The starting design is a 116-residue nanobody that sits against a mostly helical patch of its target, a DNA polymerase beta-like N-terminal domain-containing protein from an Anaerolineae bacterium. Every structure and binding outcome here comes from prediction, and none has been measured.

Target sequence: MNNRDVAQLFSDVADMLSIRGDNVHRVLAYRRAAEAVETLGRDIKQVYAEGTLTDIPGIGQTLAEKIEEMLTTGKLEFYERLAVEIPPSLVELLKVEGLGPKRDEAGV

Starting nanobody: QVQLVESGGGLVQPRGSLRLSCAASGFTLSTYVVSWYRQAPGKEREMVSTIWVGNGETNYSDSVKGRFTISRDNAKNTVYLHMNSLKPEDTAVYYCNAVGGGLRPWGQGTQVTVSS

In silico complex, binder last:
Amino acid sequence: MNNRDVAQLFSDVADMLSIRGDNVHRVLAYRRAAEAVETLGRDIKQVYAEGTLTDIPGIGQTLAEKIEEMLTTGKLEFYERLAVEIPPSLVELLKVEGLGPKRDEAGV
Amino acid sequence: QVQLVESGGGLVQPRGSLRLSCAASGFTLSTYVVSWYRQAPGKEREMVSTIWVGNGETNYSDSVKGRFTISRDNAKNTVYLHMNSLKPEDTAVYYCNAVGGGLRPWGQGTQVTVSS
């Protein structure tokens, strides 16, 4: 997994937590983590190999452990459990709020 | 009880070759990231090569690309650094380090000396 994969997985977790109605601070923590990894400017695998994940702003111990899991196993169990409750296809469907053409149609 | 032991260092002529070994005991390397570092006298320690033991993915510093090869033998719980085309500037103490499961063990190092 590369930086983009890790960032995407954190973003997906944030979306799933939001849909589930979780605490907004928890949702924002994952969104900030996704942004931090996306904008890191270094290979996240190299940062992990150096043992400095928690030096990344917004990445505390809990999130660092999740990054470790992603990099070492290729998956995140927390995501897998969320995906059972809130399928990724549903997340993608809800992002297409452009079903809003239905509301715009009413104005045409 | 978690331990890494380096071996295979020594004196070698320029353009010679050496194989360093990093053997783990008290834990299994298969879920770890293993890196070789080196430190020459008066210089900062620098990363030489990294291997993700689980999937075999590797990375090399620019100074050693094409000359050094990192590899694993999971059956022997060991990582190797094959050093070819050695130069006097490769003279250093070489250390292995493993990262995983909240652990960051270091070996005690092995001296590599390339005669000028």
């Amino acid at each position: 997994m590369n930086n983009r994969d890790v960032a995407q997985l954190f973003s997906d977790v944030a979306d799933m937590l939001s849909i589930r109605g979780d605490n907004v601070h928890r949702v924002l923590a994952y969104r900030r983590a996704a942004e931090a990894v996306e904008t890191l400017g270094r290979d996240i695998k190299q940062v992990y190999a150096e043992g400095t994940l928690t030096d990344i702003p917004g990445i505390g111990q809990t999130l660092a452990e999740k990054i470790e899991e992603m990099l070492t196993t290729g998956k995140l169990e927390f995501y897998e459990r969320l995906a059972v409750e809130i399928p990724p296809s549903l997340v993608e469907l809800l992002k297409v709020e452009g079903l809003g053409p239905k509301r715009d149609e009413a104005g045409v | 009880q978690v331990q890494l032991v380096e071996s295979g260092g020594g004196l070698v002529q320029p353009r010679g070759s050496l194989r360093l070994s990093c053997a783990a005991s008290g834990f299994t390397l298969s879920t770890y990231v293993v890196s070789w570092y080196r430190q020459a006298p008066g210089k900062e320690r620098e990363m030489v090569s990294t291997i993700w033991v689980g999937n075999g993915e590797t990375n090399y510093s620019d100074s050693v690309k094409g000359r050094f090869t990192i590899s694993r033998d999971n059956a022997k719980n060991t990582v190797y650094l094959h050093m070819n085309s050695l130069k006097p500037e490769d003279t250093a103490v070489y250390y292995c380090n493993a990262v995983g499961g909240g652990l960051r063990p270091w070996g005690q190092g092995t001296q590599v000396t390339v005669s000028s």

Numbering runs sequentially along each chain, without an antibody numbering scheme. In CDR2, the binder's W52 rests against target K45, Y48 and L71, and its E57 forms a salt bridge with K45. V33 in CDR1 lies against target Y48 and A49. In CDR3, V99 also meets Y48, the G101 backbone hydrogen-bonds to target E68, and R104 leans on target G51 and hydrogen-bonds to its backbone. Each candidate is built on, and compared with, the best design so far, which I'll call the parent sequence. Swaps are always in the binder.

Making T50->D and N59->Q together in CDR2 likely gives a looser binder than the parent sequence. T50 only grazes target Q46 and A49, and N59 only grazes Q46. The candidate has no reliable placement on the target, so there are no new contacts to read. Burying an aspartate near A49 could be costly, but this pair cannot separate the two swaps.

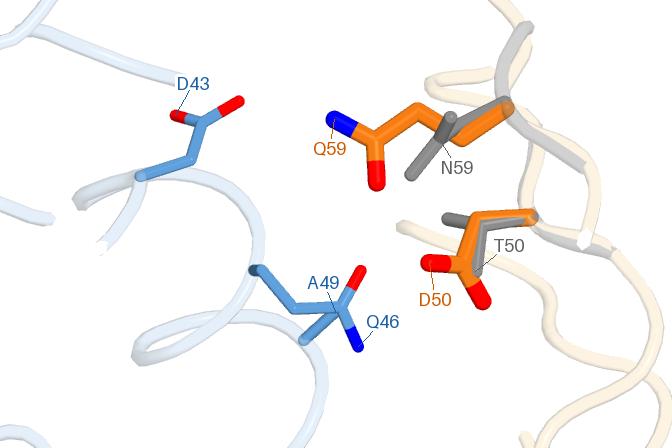
T50->D and N59->Q laid onto the parent's pose near target D43, Q46 and A49, with old side chains in gray, new ones in orange and target residues in blue. These views use one predicted model apiece and draw its polar contacts as dashes; the text counts only contacts that most of the models share.

With W52->F in place, predicted binding is weaker than for the parent sequence. The tryptophan spans target K45, Y48 and L71, whereas the phenylalanine version cannot be positioned with confidence. My inference is that being aromatic is not enough here, since the smaller ring has less surface to spread over those side chains.

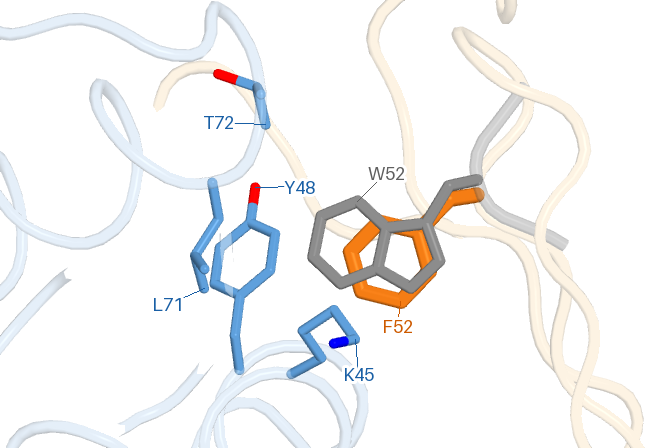
W52->F beside target K45, Y48, L71 and T72.

In the G101->N candidate, the modelled association is about as strong as in the parent sequence. The glycine's backbone hydrogen bond to target E68 gives way to a glancing contact between asparagine and the same residue. That bond looks dispensable, and with nothing gained the parent stays.

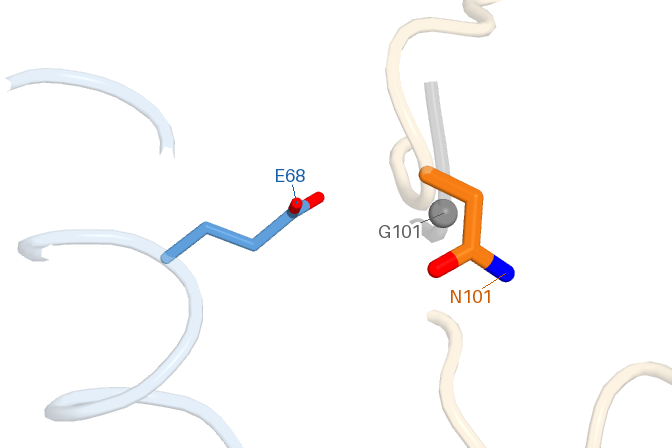
G101->N next to target E68.

For G100->W plus R104->N, both in CDR3, the expected affinity is lower than the parent's. G100 skims target Y48 and E68 while R104 holds on to G51, and after the swaps no trustworthy pose emerges. Tryptophan may be too bulky, asparagine may be too short to stand in for arginine, or both.

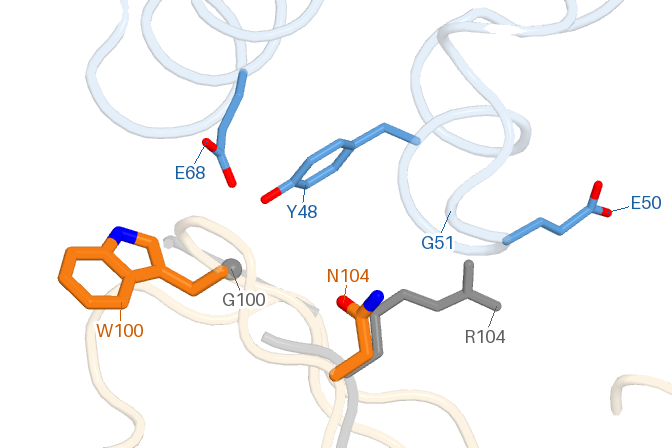
G100->W and R104->N laid onto the parent's pose near target Y48, E50, G51 and E68.

V99->A is predicted to stabilize the complex, and this candidate becomes the parent sequence. Alanine still touches target Y48, as valine did, but its surroundings rearrange. The binder's G100 backbone gains a hydrogen bond to Y48, and its N59 settles against target Q46. The G101 bond to E68 and the R104 bond to the G51 backbone are lost, and binder E57 comes close to the like-charged target D43. Trimming the side chain plausibly lets the loop sit closer to Y48, which would outweigh those costs.

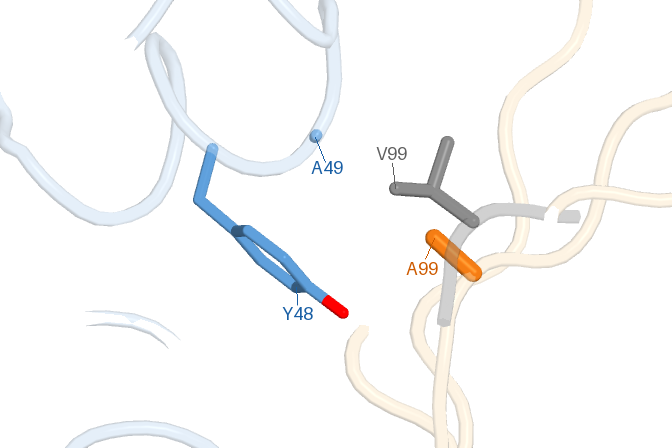
V99->A beside target Y48 and A49.

N59->Q, this time alone, likely loosens binding relative to the new parent sequence. Asparagine lies against target Q46, while the glutamine candidate finds no dependable binding position. The amide is the same and only one methylene is added, so perhaps the longer, more flexible arm puts its polar end somewhere unhelpful.

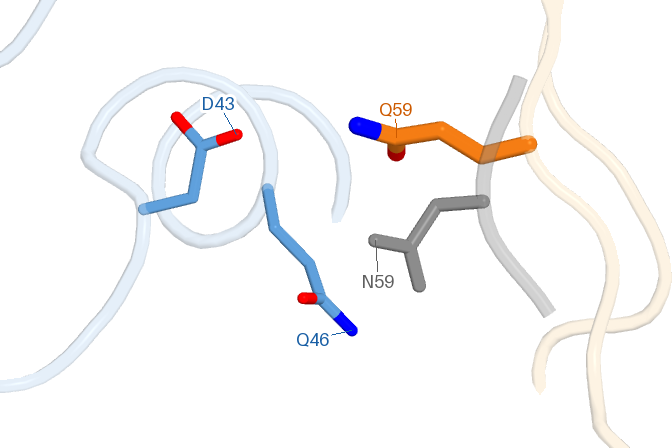
N59->Q near target D43 and Q46.

With W52->M and E57->Q in place, computed binding is much weaker than for the parent sequence, and the pose becomes uncertain. Methionine gives up the broad ring that covers target K45, Y48 and L71. Glutamine removes the likely repulsion from D43, but also the charge needed for the K45 salt bridge. Both partners of K45 change at once, so I can't apportion the loss.

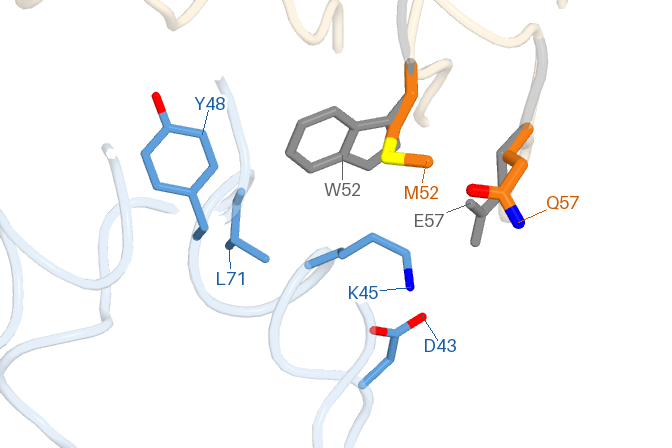
W52->M and E57->Q laid onto the parent's pose near target D43, K45, Y48 and L71.

In the A99->N candidate, the predicted hold on the target is far weaker than in the parent sequence. Alanine's methyl group fits against target Y48, and with asparagine no convincing complex is found. Since valine also does less well than alanine, space is probably tight here, and a polar amide would add the cost of shedding its water.

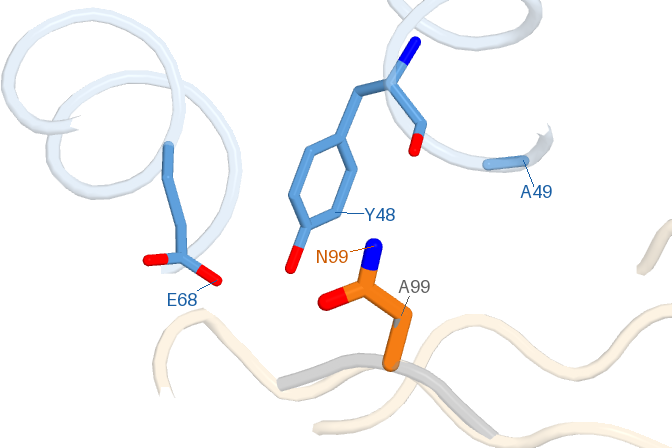
A99->N laid onto the parent's pose near target Y48, A49 and E68.

For W52->F, now on the A99 background, expected affinity is again lower than the parent's. Tryptophan still reaches target K45, Y48 and L71, and phenylalanine again leaves the placement unresolved. Seeing this in both backgrounds supports the idea that the full indole ring matters.

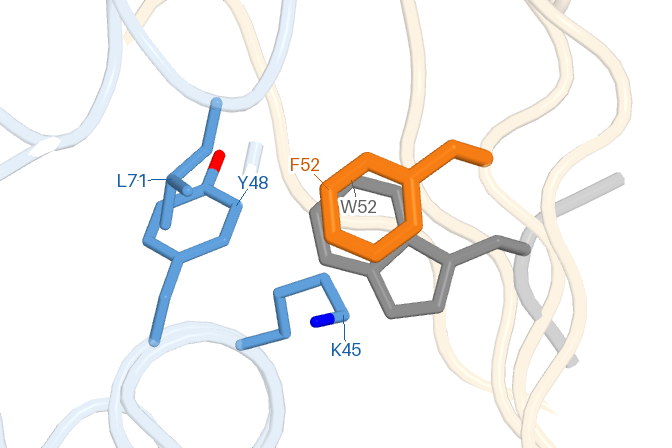
W52->F beside target K45, Y48 and L71.

N59->D is predicted to destabilize the complex severely. The asparagine contact with target Q46 is replaced by no arrangement that can be trusted. Aspartate is almost the same shape, so charge is the natural suspect: target D43 is nearby, and the binder already brings E57 close to it.

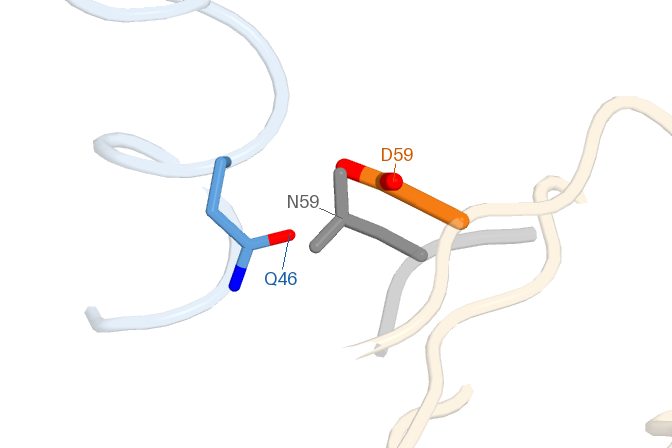
N59->D next to target Q46.

R104->V likely makes a much looser binder than the parent sequence. In this parent, the arginine hydrogen-bonds to the backbone of target Y48 and A49 and lies against G51. The valine candidate has no well-defined pose. A short hydrocarbon side chain offers neither the reach nor the hydrogen-bond donors of arginine, which probably explains the drop.

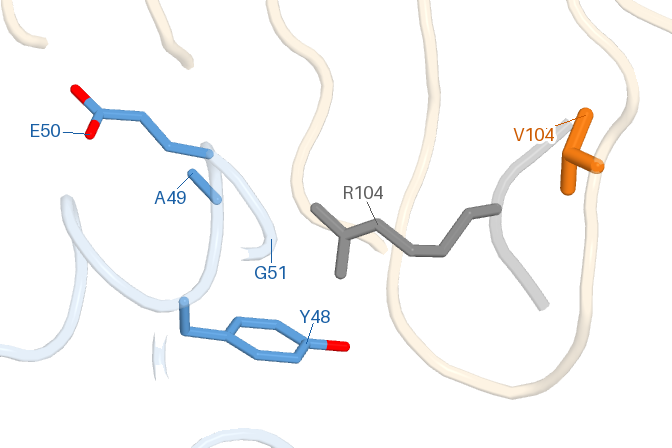
R104->V laid onto the parent's pose near target Y48, A49, E50 and G51.

With N59->F and G100->T in place, predicted binding is much stronger than for the parent sequence, and both swaps are carried forward. Where asparagine met only target Q46, phenylalanine spreads across D43, K45 and Q46. Those residues are polar, but their side-chain carbons offer a surface that a flat ring can lie on. Position 100 loses its backbone hydrogen bond to Y48, and the threonine just brushes target T72 and T73.

The whole pose shifts as well. Binder V33 leaves target Y48 and A49 for T72, binder T50 comes to rest on A49, and W52 trades its side-chain contact with L71 for a hydrogen bond to that residue's backbone. The new ring is a tempting explanation, but the gain belongs to the pair of swaps and the repositioning that comes with them.

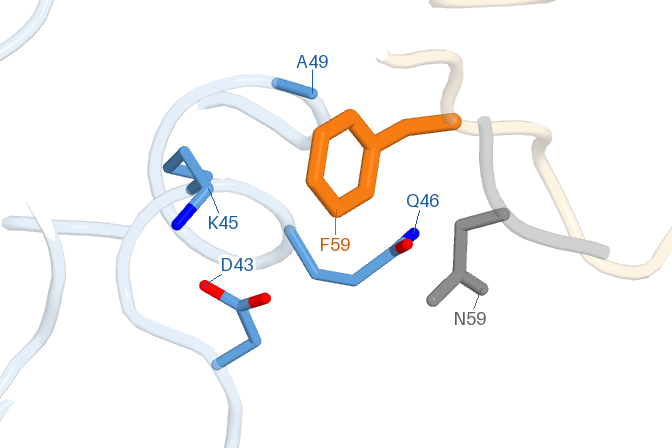
N59->F beside target D43, K45, Q46 and A49.

In the T100->H candidate, the modelled association is stronger still, making it the parent sequence. Threonine hardly reaches target T72 and T73, whereas histidine hydrogen-bonds to the T72 backbone and rests against T73. The imidazole seems long enough to close the gap, with both a polar nitrogen and a flat face to offer. The earlier tryptophan here came with another swap and a different parent pose, so it does not rule out a ring.

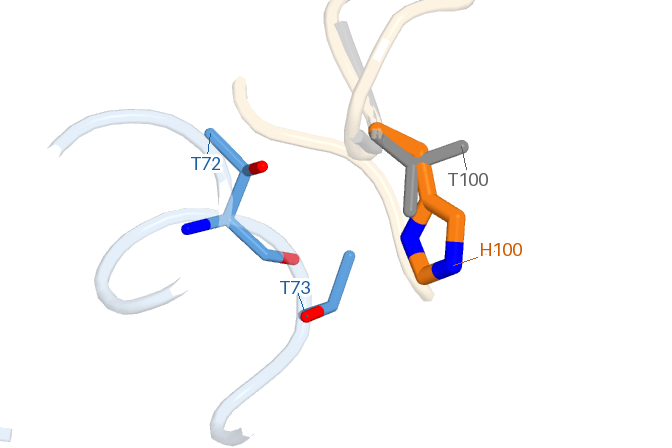
T100->H beside target T72 and T73.

For F59->M, the expected affinity is lower than the parent's. Methionine keeps the contacts with target K45 and Q46 but loses the one with D43. This isolates position 59 and suggests that the broad, rigid ring covers the patch better than a flexible hydrophobic chain, so F59 stays.

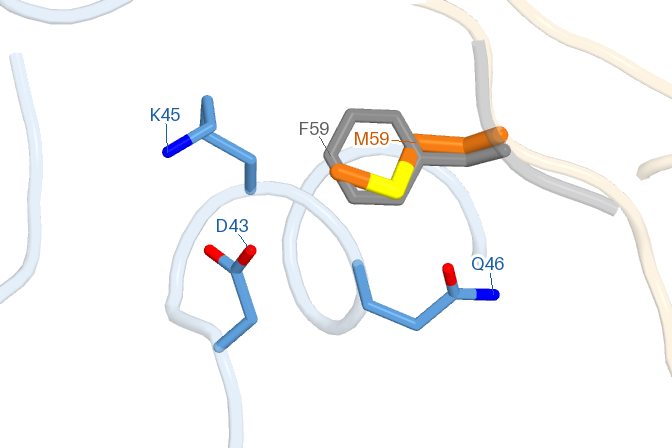
F59->M beside target D43, K45 and Q46.

Combining E57->Q with R104->K is predicted to destabilize the complex greatly, leaving no credible pose. In the parent, E57 lies along target K45 and forms a salt bridge with it, and R104 now forms a salt bridge with target E68. Glutamine cannot make the first of these. Lysine keeps the charge for the second but lacks arginine's reach and forked geometry. Either swap could be responsible.

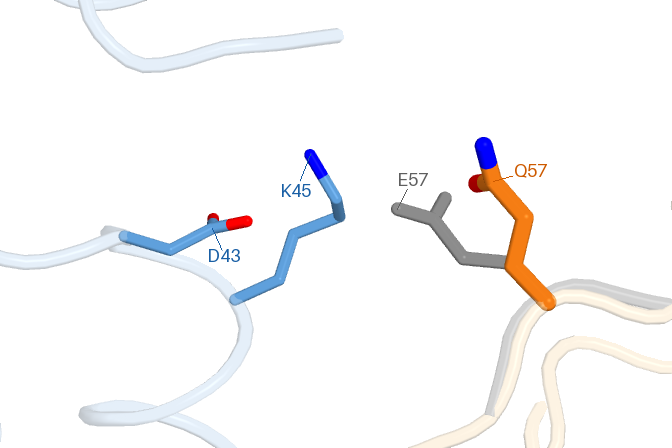
E57->Q laid onto the parent's pose near target D43 and K45.

Making V33->A and A99->L together likely gives a far looser binder than the parent sequence. V33 sits against target T72, while A99 only lightly touches Y48, E68 and T72. The candidate's position on the target is unresolved. Shrinking residue 33 may open a gap, and leucine may overcrowd a site that has favored alanine, though neither effect is isolated.

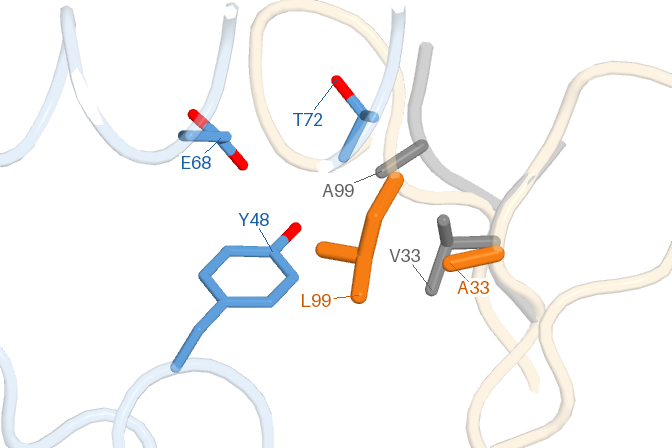
V33->A and A99->L laid onto the parent's pose near target Y48, E68 and T72.

The best design overall is the T100->H candidate, which differs from the start by N59->F, V99->A and G100->H. It is predicted to bind far better than the starting nanobody, and its modelled interface is confident.

Final nanobody: QVQLVESGGGLVQPRGSLRLSCAASGFTLSTYVVSWYRQAPGKEREMVSTIWVGNGETFYSDSVKGRFTISRDNAKNTVYLHMNSLKPEDTAVYYCNAAHGGLRPWGQGTQVTVSS

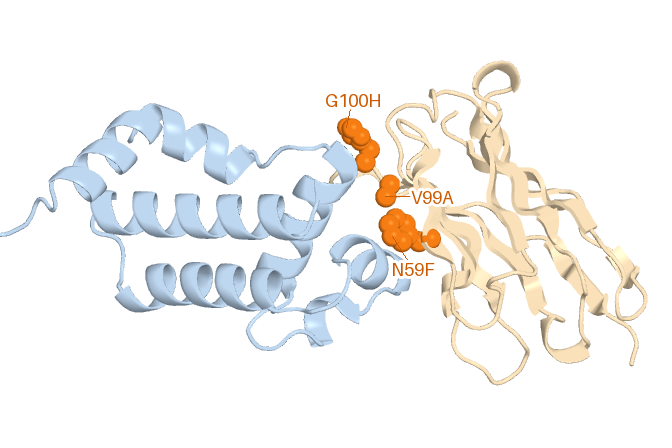
The whole final complex, with the target in pale blue, the binder in pale orange and the side chains that differ from the start as orange spheres.

What the predictions favor against this target is broad rings on the surface around its K45, Q46 and Y48, with polar contacts toward its E68, L71 and T72. In the binder's CDR2, that means tryptophan at 52, covering K45 and Y48 and bonding to the L71 backbone, and phenylalanine at 59, across D43, K45 and Q46. In CDR3, it means a small alanine at 99, histidine at 100 to reach T72 and T73, and arginine at 104 to pair with E68. Glutamate at 57 for K45 and valine at 33 for T72 also look worth keeping, although neither was changed alone. Further support comes from binder T50 against A49, framework M47 against A49 and E50, and backbone hydrogen bonds from Y60 to Q46 and from G101 to T72.

The predictions argue against a smaller side chain at 52, anything bulkier or polar at 99, and a short side chain at 104. At 59, they disfavor flexible replacements and especially a negative charge near target D43.